A serine at the very end of the target, a cytoplasmic protein from Gammaproteobacteria, marked one edge of a site that ran across a strand to a helix. The binder was an antibody Fv. All structures and binding outcomes here came from prediction, and none from measurement.

Target sequence: MSMYRLVVRRHGRLLGHFDTDVPGALAVVQEIAELLAGGESIELSLQAAEDERRWLETGPDGMRVIGREPIFRTLS

Starting Fv: VH: QVQLVESGGGVVKPGGSLRVSCVVSGFTFSDYFMHWVRQAPGKGLEWVSSIDQDSSLINYAESVKGRFTISRDNAKNSLYLQMNSLRAEDTAVYYCARSDIGFDSFGALDPWGQGTLVTVSS VL: QAVVTQPPSVSGAPGQRVIISCTGSGSNSGNIQGVHWYQQLPGTAPKLLIYGDSNRPSGVPDRFSGSKSGTSASLAITGLQAEDEADYYCQSLLITFRVVFGGGTKLTVL

A model of the two together, with the target as the first chain:
Amino acid sequence: MSMYRLVVRRHGRLLGHFDTDVPGALAVVQEIAELLAGGESIELSLQAAEDERRWLETGPDGMRVIGREPIFRTLS
Amino acid sequence: QVQLVESGGGVVKPGGSLRVSCVVSGFTFSDYFMHWVRQAPGKGLEWVSSIDQDSSLINYAESVKGRFTISRDNAKNSLYLQMNSLRAEDTAVYYCARSDIGFDSFGALDPWGQGTLVTVSS
Amino acid sequence: QAVVTQPPSVSGAPGQRVIISCTGSGSNSGNIQGVHWYQQLPGTAPKLLIYGDSNRPSGVPDRFSGSKSGTSASLAITGLQAEDEADYYCQSLLITFRVVFGGGTKLTVL
Repeated sequence: MSMYRLVVRRHGRLLGHFDTDVPGALAVVQEIAELLAGGESIELSLQAAEDERRWLETGPDGMRVIGREPIFRTLS
Repeated sequence: QVQLVESGGGVVKPGGSLRVSCVVSGFTFSDYFMHWVRQAPGKGLEWVSSIDQDSSLINYAESVKGRFTISRDNAKNSLYLQMNSLRAEDTAVYYCARSDIGFDSFGALDPWGQGTLVTVSS
Repeated sequence: QAVVTQPPSVSGAPGQRVIISCTGSGSNSGNIQGVHWYQQLPGTAPKLLIYGDSNRPSGVPDRFSGSKSGTSASLAITGLQAEDEADYYCQSLLITFRVVFGGGTKLTVL
């Protein structure tokens, strides 16, 4: 599990998310979460990607992966 | 079998220093977060400090920040807590505990050691 | 700062059902994602009883169950037995990676 998503809401409204898979990703998440948690009425949740969705293309040389998308789940 | 064994507790005067240790076996130590949790006599559980797998993420309770230092030596399967400027309210049994960051075990502490008693007394 | 609150005590007769609550409160109560429960028998270290709101580790009887709704979590113990007399703690890991414990609940079996 190496990609994380910090989901950011304020007063229940989704503002967006911050994704990271760099080395030391949890320390990066902590740093961003600490900065955002200081904001008034900020609600944070943390997700991780275990798997990915892949799109495939068939060509003369067989199958190849043409796209990937992480599948995020909330950590609990 | 998974084991966590604390040691280094004892009696120390206010303002003194003490280092407690936790030696682990039965699992790959470097894969896990480690924690110190303390319990004063007759009181509840109080989180003290946490450290991630490579010591890049470290946290302290406000009550110990600046006085206590958590560290780990992955080659020795050992977790440490250096306690300086000790106060009477630091008197407690100190437990080490393991956790990971998993989908349904996010920060769950399992297992715990049996604890080591630190007494701060004049 | 997020805190979790438990009743200080609860009691029940053998065979009965008891519920121990764990309620998040404080300025960042929405930052609590999962709740874990511990049993502490007198003179022993805490033992993980429920993790991730509702999961039982191997060896924990199914008469212990957990649930969560919003910022409130519950531990239910059915078929109460004398050996269930212990202190029970809820705990969460905040998104800032700080650990928070409830104050503990003493269960008395009458």

Numbering runs sequentially along each chain. Antibody residues are labelled heavy or light, and unlabelled residues belong to the target. Each candidate was compared with the template, the best design up to that point.

## Candidate 1

Heavy phenylalanine 103 to valine, heavy serine 105 to histidine, heavy phenylalanine 106 to aspartate and light threonine 96 to isoleucine came together. The phenylalanines had flanked Leu75, the serine had grazed Ser76, and the threonine had touched Ala33 and Glu34. The candidate scored far below the template and could not be placed reliably. Removing two rings from a partly hydrophobic patch was a plausible, unisolated cause.

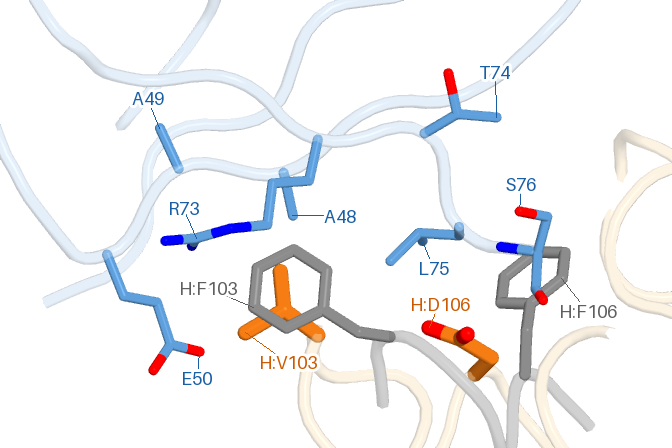
Heavy phenylalanine 103 to valine and heavy phenylalanine 106 to aspartate near Arg73, Leu75 and Ser76, with old side chains gray, new ones orange and target residues blue. Only one of the repeated predictions is pictured each time, with dashes for its possible hydrogen bonds; some don't hold up in repeat predictions, and the text doesn't count them.

## Candidate 2

Heavy asparagine 59 to phenylalanine replaced a CDR-H2 hydrogen bond to Gln30 on the helix. It scored above the template and was kept. The ring lay against Gln30, and although several neighbouring contacts lapsed, covering that side chain was apparently worth more than bonding to it.

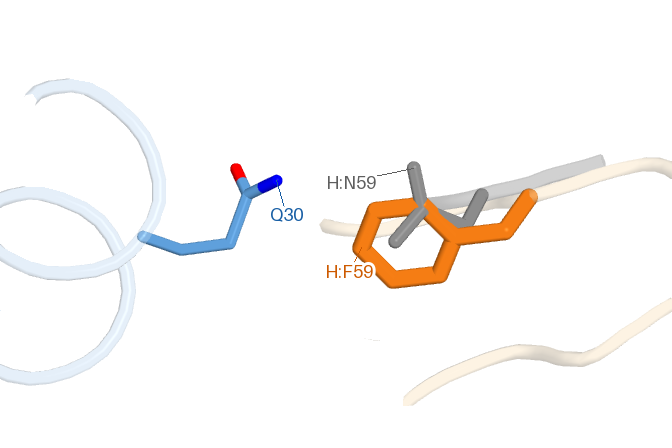
Heavy asparagine 59 to phenylalanine beside Gln30.

## Candidate 3

Heavy phenylalanine 103 to leucine altered the CDR-H3 residue that met Ala48, Glu50, Arg73 and Leu75 and bonded backbone to backbone with Ser76. The score fell below the template's. Leucine kept those partners, but heavy Phe106 lost packing against Leu46 and Ser76. A flat ring probably filled this space better.

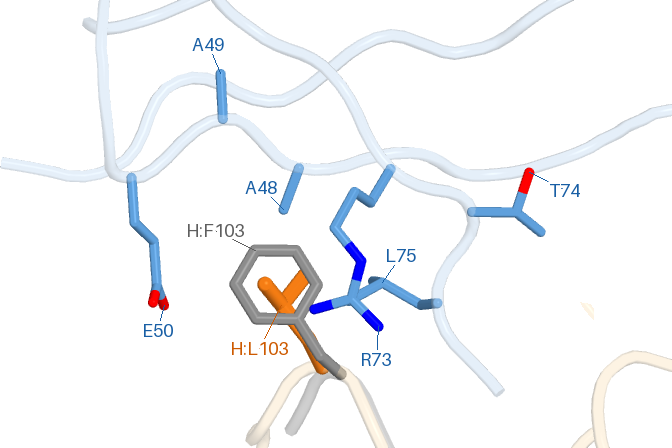
Heavy phenylalanine 103 to leucine among Ala48, Glu50, Arg73 and Leu75.

## Candidate 4

Light isoleucine 95 to leucine reshaped a CDR-L3 side chain resting on strand residues Leu44, Ser45 and Leu46. It scored level with the template, which stayed. Leucine reached the same residues, suggesting that branching mattered little here.

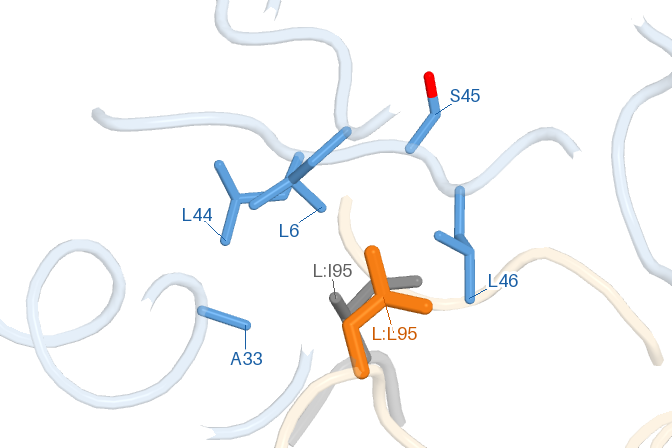
Light isoleucine 95 to leucine against Leu44, Ser45 and Leu46.

## Candidate 5

Heavy isoleucine 101 to proline changed a contact with Leu26. The score hardly moved, and isoleucine remained. Proline left Leu26 and only brushed Met1. Heavy Phe33 and light Phe97 also covered Leu26, perhaps making this contact dispensable.

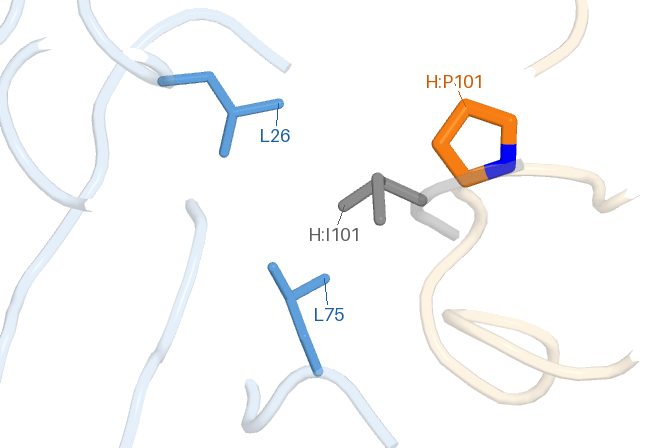
Heavy isoleucine 101 to proline near Leu26 and Leu75.

## Candidate 6

Light glutamine 33 to histidine replaced a CDR-L1 residue that touched Ser45 and Leu46 and hydrogen-bonded to the backbones of Leu46 and Leu75. The result was a near tie, so the template stood. Histidine lost both bonds and leaned on Leu75 and Ser76, which may have compensated.

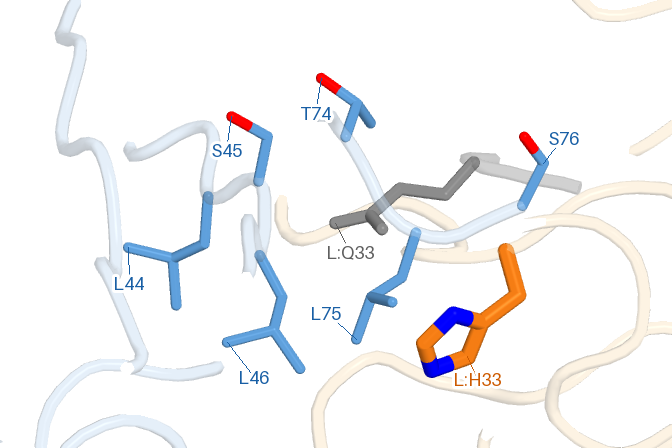
Light glutamine 33 to histidine near Leu46, Leu75 and Ser76.

## Candidate 7

Heavy phenylalanine 103 to tyrosine was combined with light glutamine 33 to phenylalanine, light threonine 96 to lysine and light arginine 98 to histidine. The first two positions had contacted Leu75, the threonine had bonded to Gln30, and the arginine had formed a salt bridge with Glu34. This set scored far below the template. No dependable binding arrangement emerged, leaving the responsible substitution unknown.

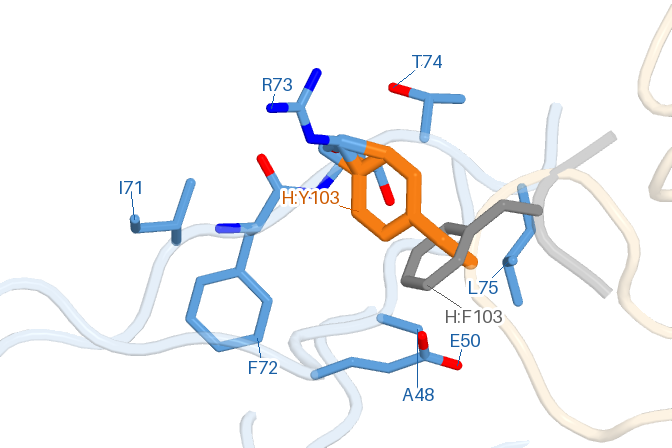
Heavy phenylalanine 103 to tyrosine near Glu50, Arg73 and Leu75.

## Candidate 8

Heavy leucine 57 to methionine changed a CDR-H2 residue that by then touched only Ala27. Scoring above the template, it took its place. Methionine spanned Leu26, Ala27 and Gln30. Its longer, flexible side chain probably recovered the helix coverage lost when heavy Phe59 arrived.

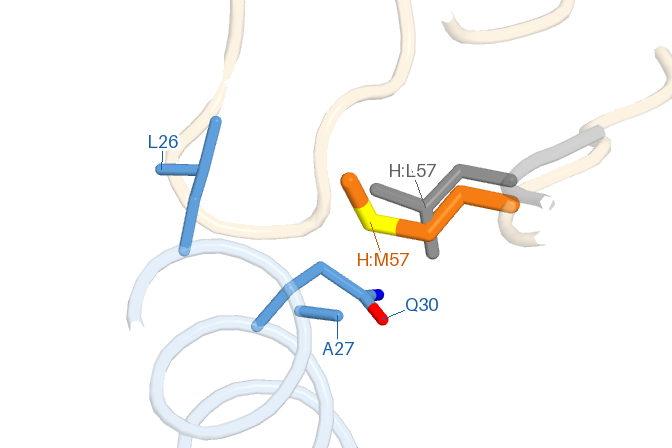
Heavy leucine 57 to methionine along Leu26, Ala27 and Gln30.

## Candidate 9

Light phenylalanine 97 to tryptophan enlarged the CDR-L3 ring lying on Leu26 and Gln30. The score dropped far below the template's. Tryptophan kept both partners, but light Thr96 lost its backbone hydrogen bond with Gln30, and light Asn31 stopped packing against Leu44. The extra bulk may have pushed the light chain out of position.

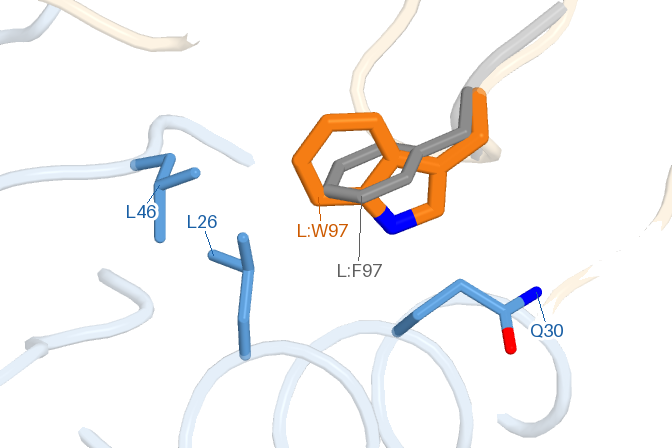
Light phenylalanine 97 to tryptophan near Leu26, Gln30 and Leu46.

## Candidate 10

This candidate carried heavy phenylalanine 59 to glutamine, heavy isoleucine 101 to leucine, light aspartate 53 to tyrosine and light threonine 96 to valine. The old residues had met, respectively, Gln30, Leu26, Ser76 (faintly), and Gln30 with Glu34. It scored far below the template. The glutamine bonded to Glu34, the leucine stayed on Leu26, the tyrosine reached Ser76, and the valine touched Ala33 and Glu34. Two contacts with Gln30 had gone, a possible cause that was not isolated.

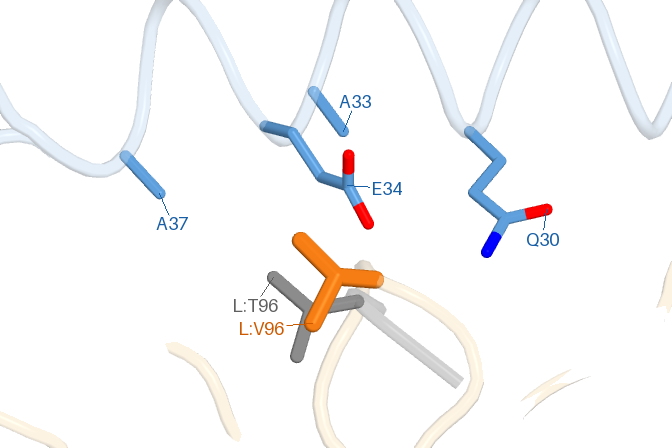
Light threonine 96 to valine near Gln30, Ala33 and Glu34.

## Candidate 11

Heavy isoleucine 101 to valine, heavy phenylalanine 103 to tyrosine and heavy aspartate 104 to proline joined light glutamine 33 to histidine. These positions had supplied packing on Leu26, a backbone bond with Ser76, a salt bridge with Arg73, and bonds to Leu46 and Leu75. Together they scored far below the template. All those interactions disappeared, although tyrosine gained a backbone bond with Glu50. Histidine had been neutral in an earlier template, so the remodelled CDR-H3 was the likelier cause.

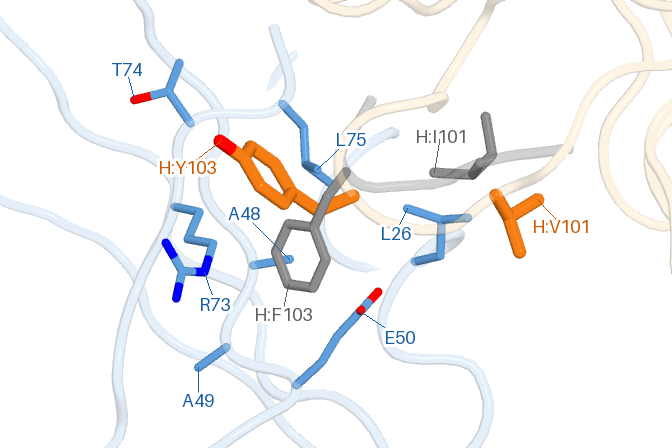
Heavy phenylalanine 103 to tyrosine and heavy isoleucine 101 to valine near Leu26, Glu50, Arg73 and Leu75.

## Candidate 12

Heavy phenylalanine 59 to methionine exchanged the ring on Gln30 for a flexible chain. Its score came in below the template's. Methionine still touched Gln30, but heavy Phe103 and Phe106 lost some packing. Since asparagine had also done less well, a broad, rigid face seemed to suit this position.

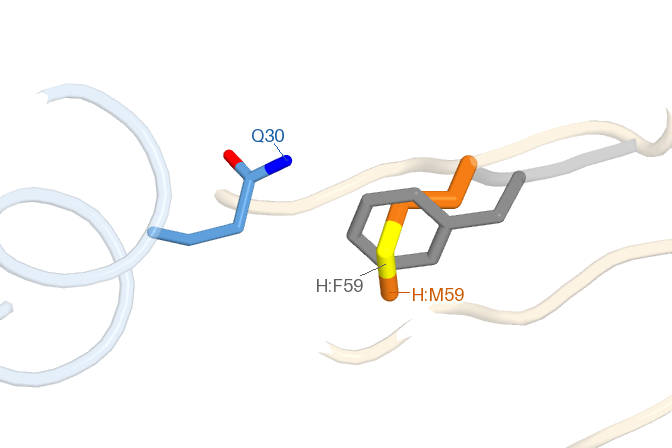
Heavy phenylalanine 59 to methionine beside Gln30.

## Candidate 13

The light chain received asparagine 31 to tyrosine, glutamine 33 to leucine, histidine 36 to serine and isoleucine 95 to alanine. The asparagine and glutamine had bonded to the strand's backbone, the isoleucine had covered Leu44 through Leu46, and the histidine had grazed Ser76. The combination scored far below the template. Tyrosine and leucine only skimmed the strand, serine made no lasting contact, and alanine retained just Leu44. Losing strand bonds and packing together probably explained the drop.

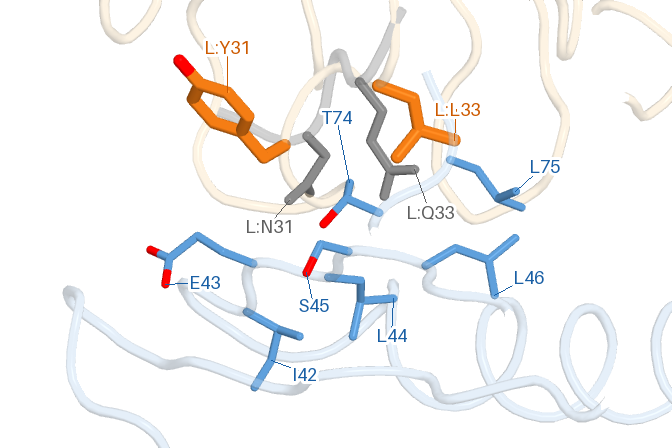
Light glutamine 33 to leucine and light asparagine 31 to tyrosine near Leu44, Leu46 and Leu75.

## Candidate 14

Heavy phenylalanine 59 to methionine and heavy aspartate 104 to histidine accompanied light histidine 36 to phenylalanine and light phenylalanine 97 to asparagine. Both original rings at 59 and 97 had covered Gln30, the aspartate had paired with Arg73, and the histidine had brushed Ser76. The score was far below the template's, with no trustworthy placement. Methionine was already unfavorable alone, and a polar replacement beside Leu26 may have added to the cost.

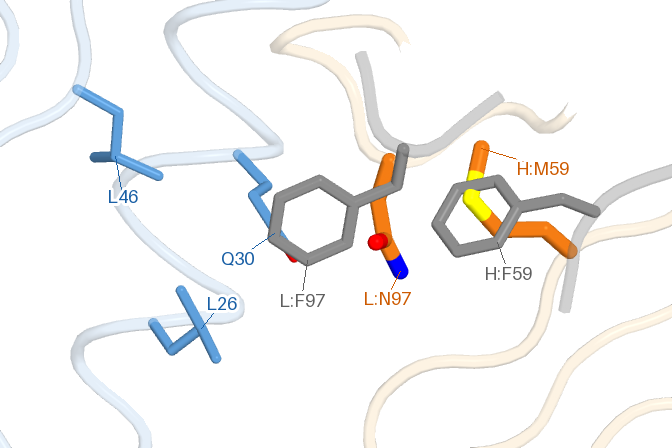
Light phenylalanine 97 to asparagine and heavy phenylalanine 59 to methionine near Leu26 and Gln30.

## Candidate 15

The light chain received glycine 30 to alanine, asparagine 31 to aspartate, aspartate 53 to asparagine and isoleucine 95 to proline. The glycine had lacked a lasting contact, the asparagine had bonded to Leu44's backbone, the aspartate had grazed Ser76, and the isoleucine had covered Leu44 through Leu46. The candidate scored above the template, and all four were carried forward. Light Ala30 reached Glu43, light Asp31 preserved the bond, light Asn53 remained marginal, and light Pro95 lay on Leu44 and Leu46. Stiffer loops may have helped, though no single substitution could be credited.

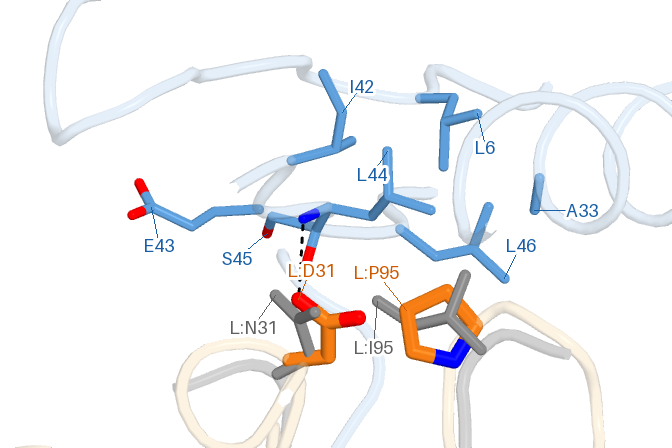
Light isoleucine 95 to proline and light asparagine 31 to aspartate near Glu43, Leu44 and Leu46.

## Candidate 16

Heavy aspartate 104 to glutamate lengthened a residue that now only brushed Ser76. It scored about even with the template and was not retained. Glutamate skimmed Arg73 and Ser76 without a salt bridge, and heavy Phe103 gained a backbone bond to Ser76. The added reach apparently mattered little.

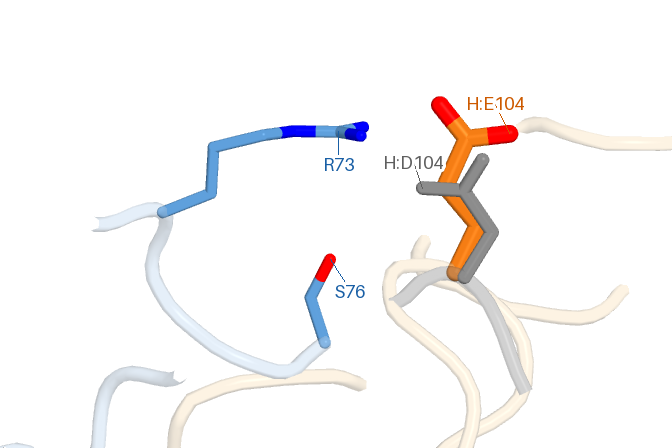
Heavy aspartate 104 to glutamate near Arg73 and Ser76.

## The resulting design

Candidate 15 was best overall, scoring far above the start with a confidently predicted interface. It carried heavy Met57 and Phe59, and light Ala30, Asp31, Asn53 and Pro95.

Final Fv: VH: QVQLVESGGGVVKPGGSLRVSCVVSGFTFSDYFMHWVRQAPGKGLEWVSSIDQDSSMIFYAESVKGRFTISRDNAKNSLYLQMNSLRAEDTAVYYCARSDIGFDSFGALDPWGQGTLVTVSS VL: QAVVTQPPSVSGAPGQRVIISCTGSGSNSADIQGVHWYQQLPGTAPKLLIYGNSNRPSGVPDRFSGSKSGTSASLAITGLQAEDEADYYCQSLLPTFRVVFGGGTKLTVL

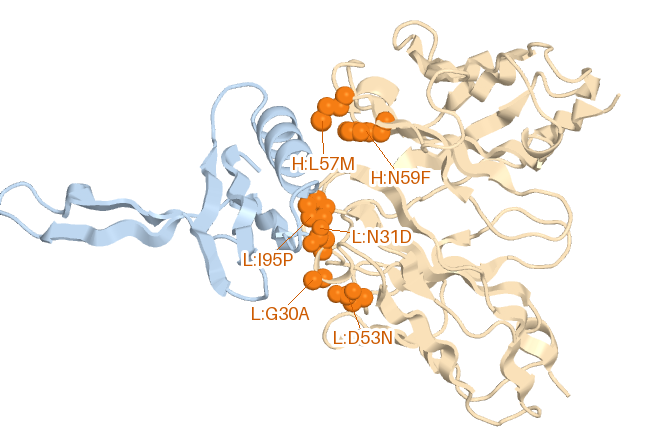
The final complex, with the target pale blue, the binder pale orange and side chains that differ from the start as orange spheres.

## What the predictions favored

On the helix, the predictions favored covering Leu26, Ala27 and Gln30 with methionine at heavy 57 and phenylalanine at heavy 59 and light 97. Near Leu75 and Ser76, they favored phenylalanine over leucine at heavy 103, while heavy Phe106 and light Gln33 linked that region to Leu46. Along the strand, the best design had a small polar residue at light 31 bonding to Leu44's backbone and a nonpolar one at light 95. Heavy 101 and 104 tolerated the single substitutions tried.

The changes to avoid were tryptophan at light 97, giving up the rings at heavy 59 or 103, and combinations that stripped several backbone hydrogen bonds at once.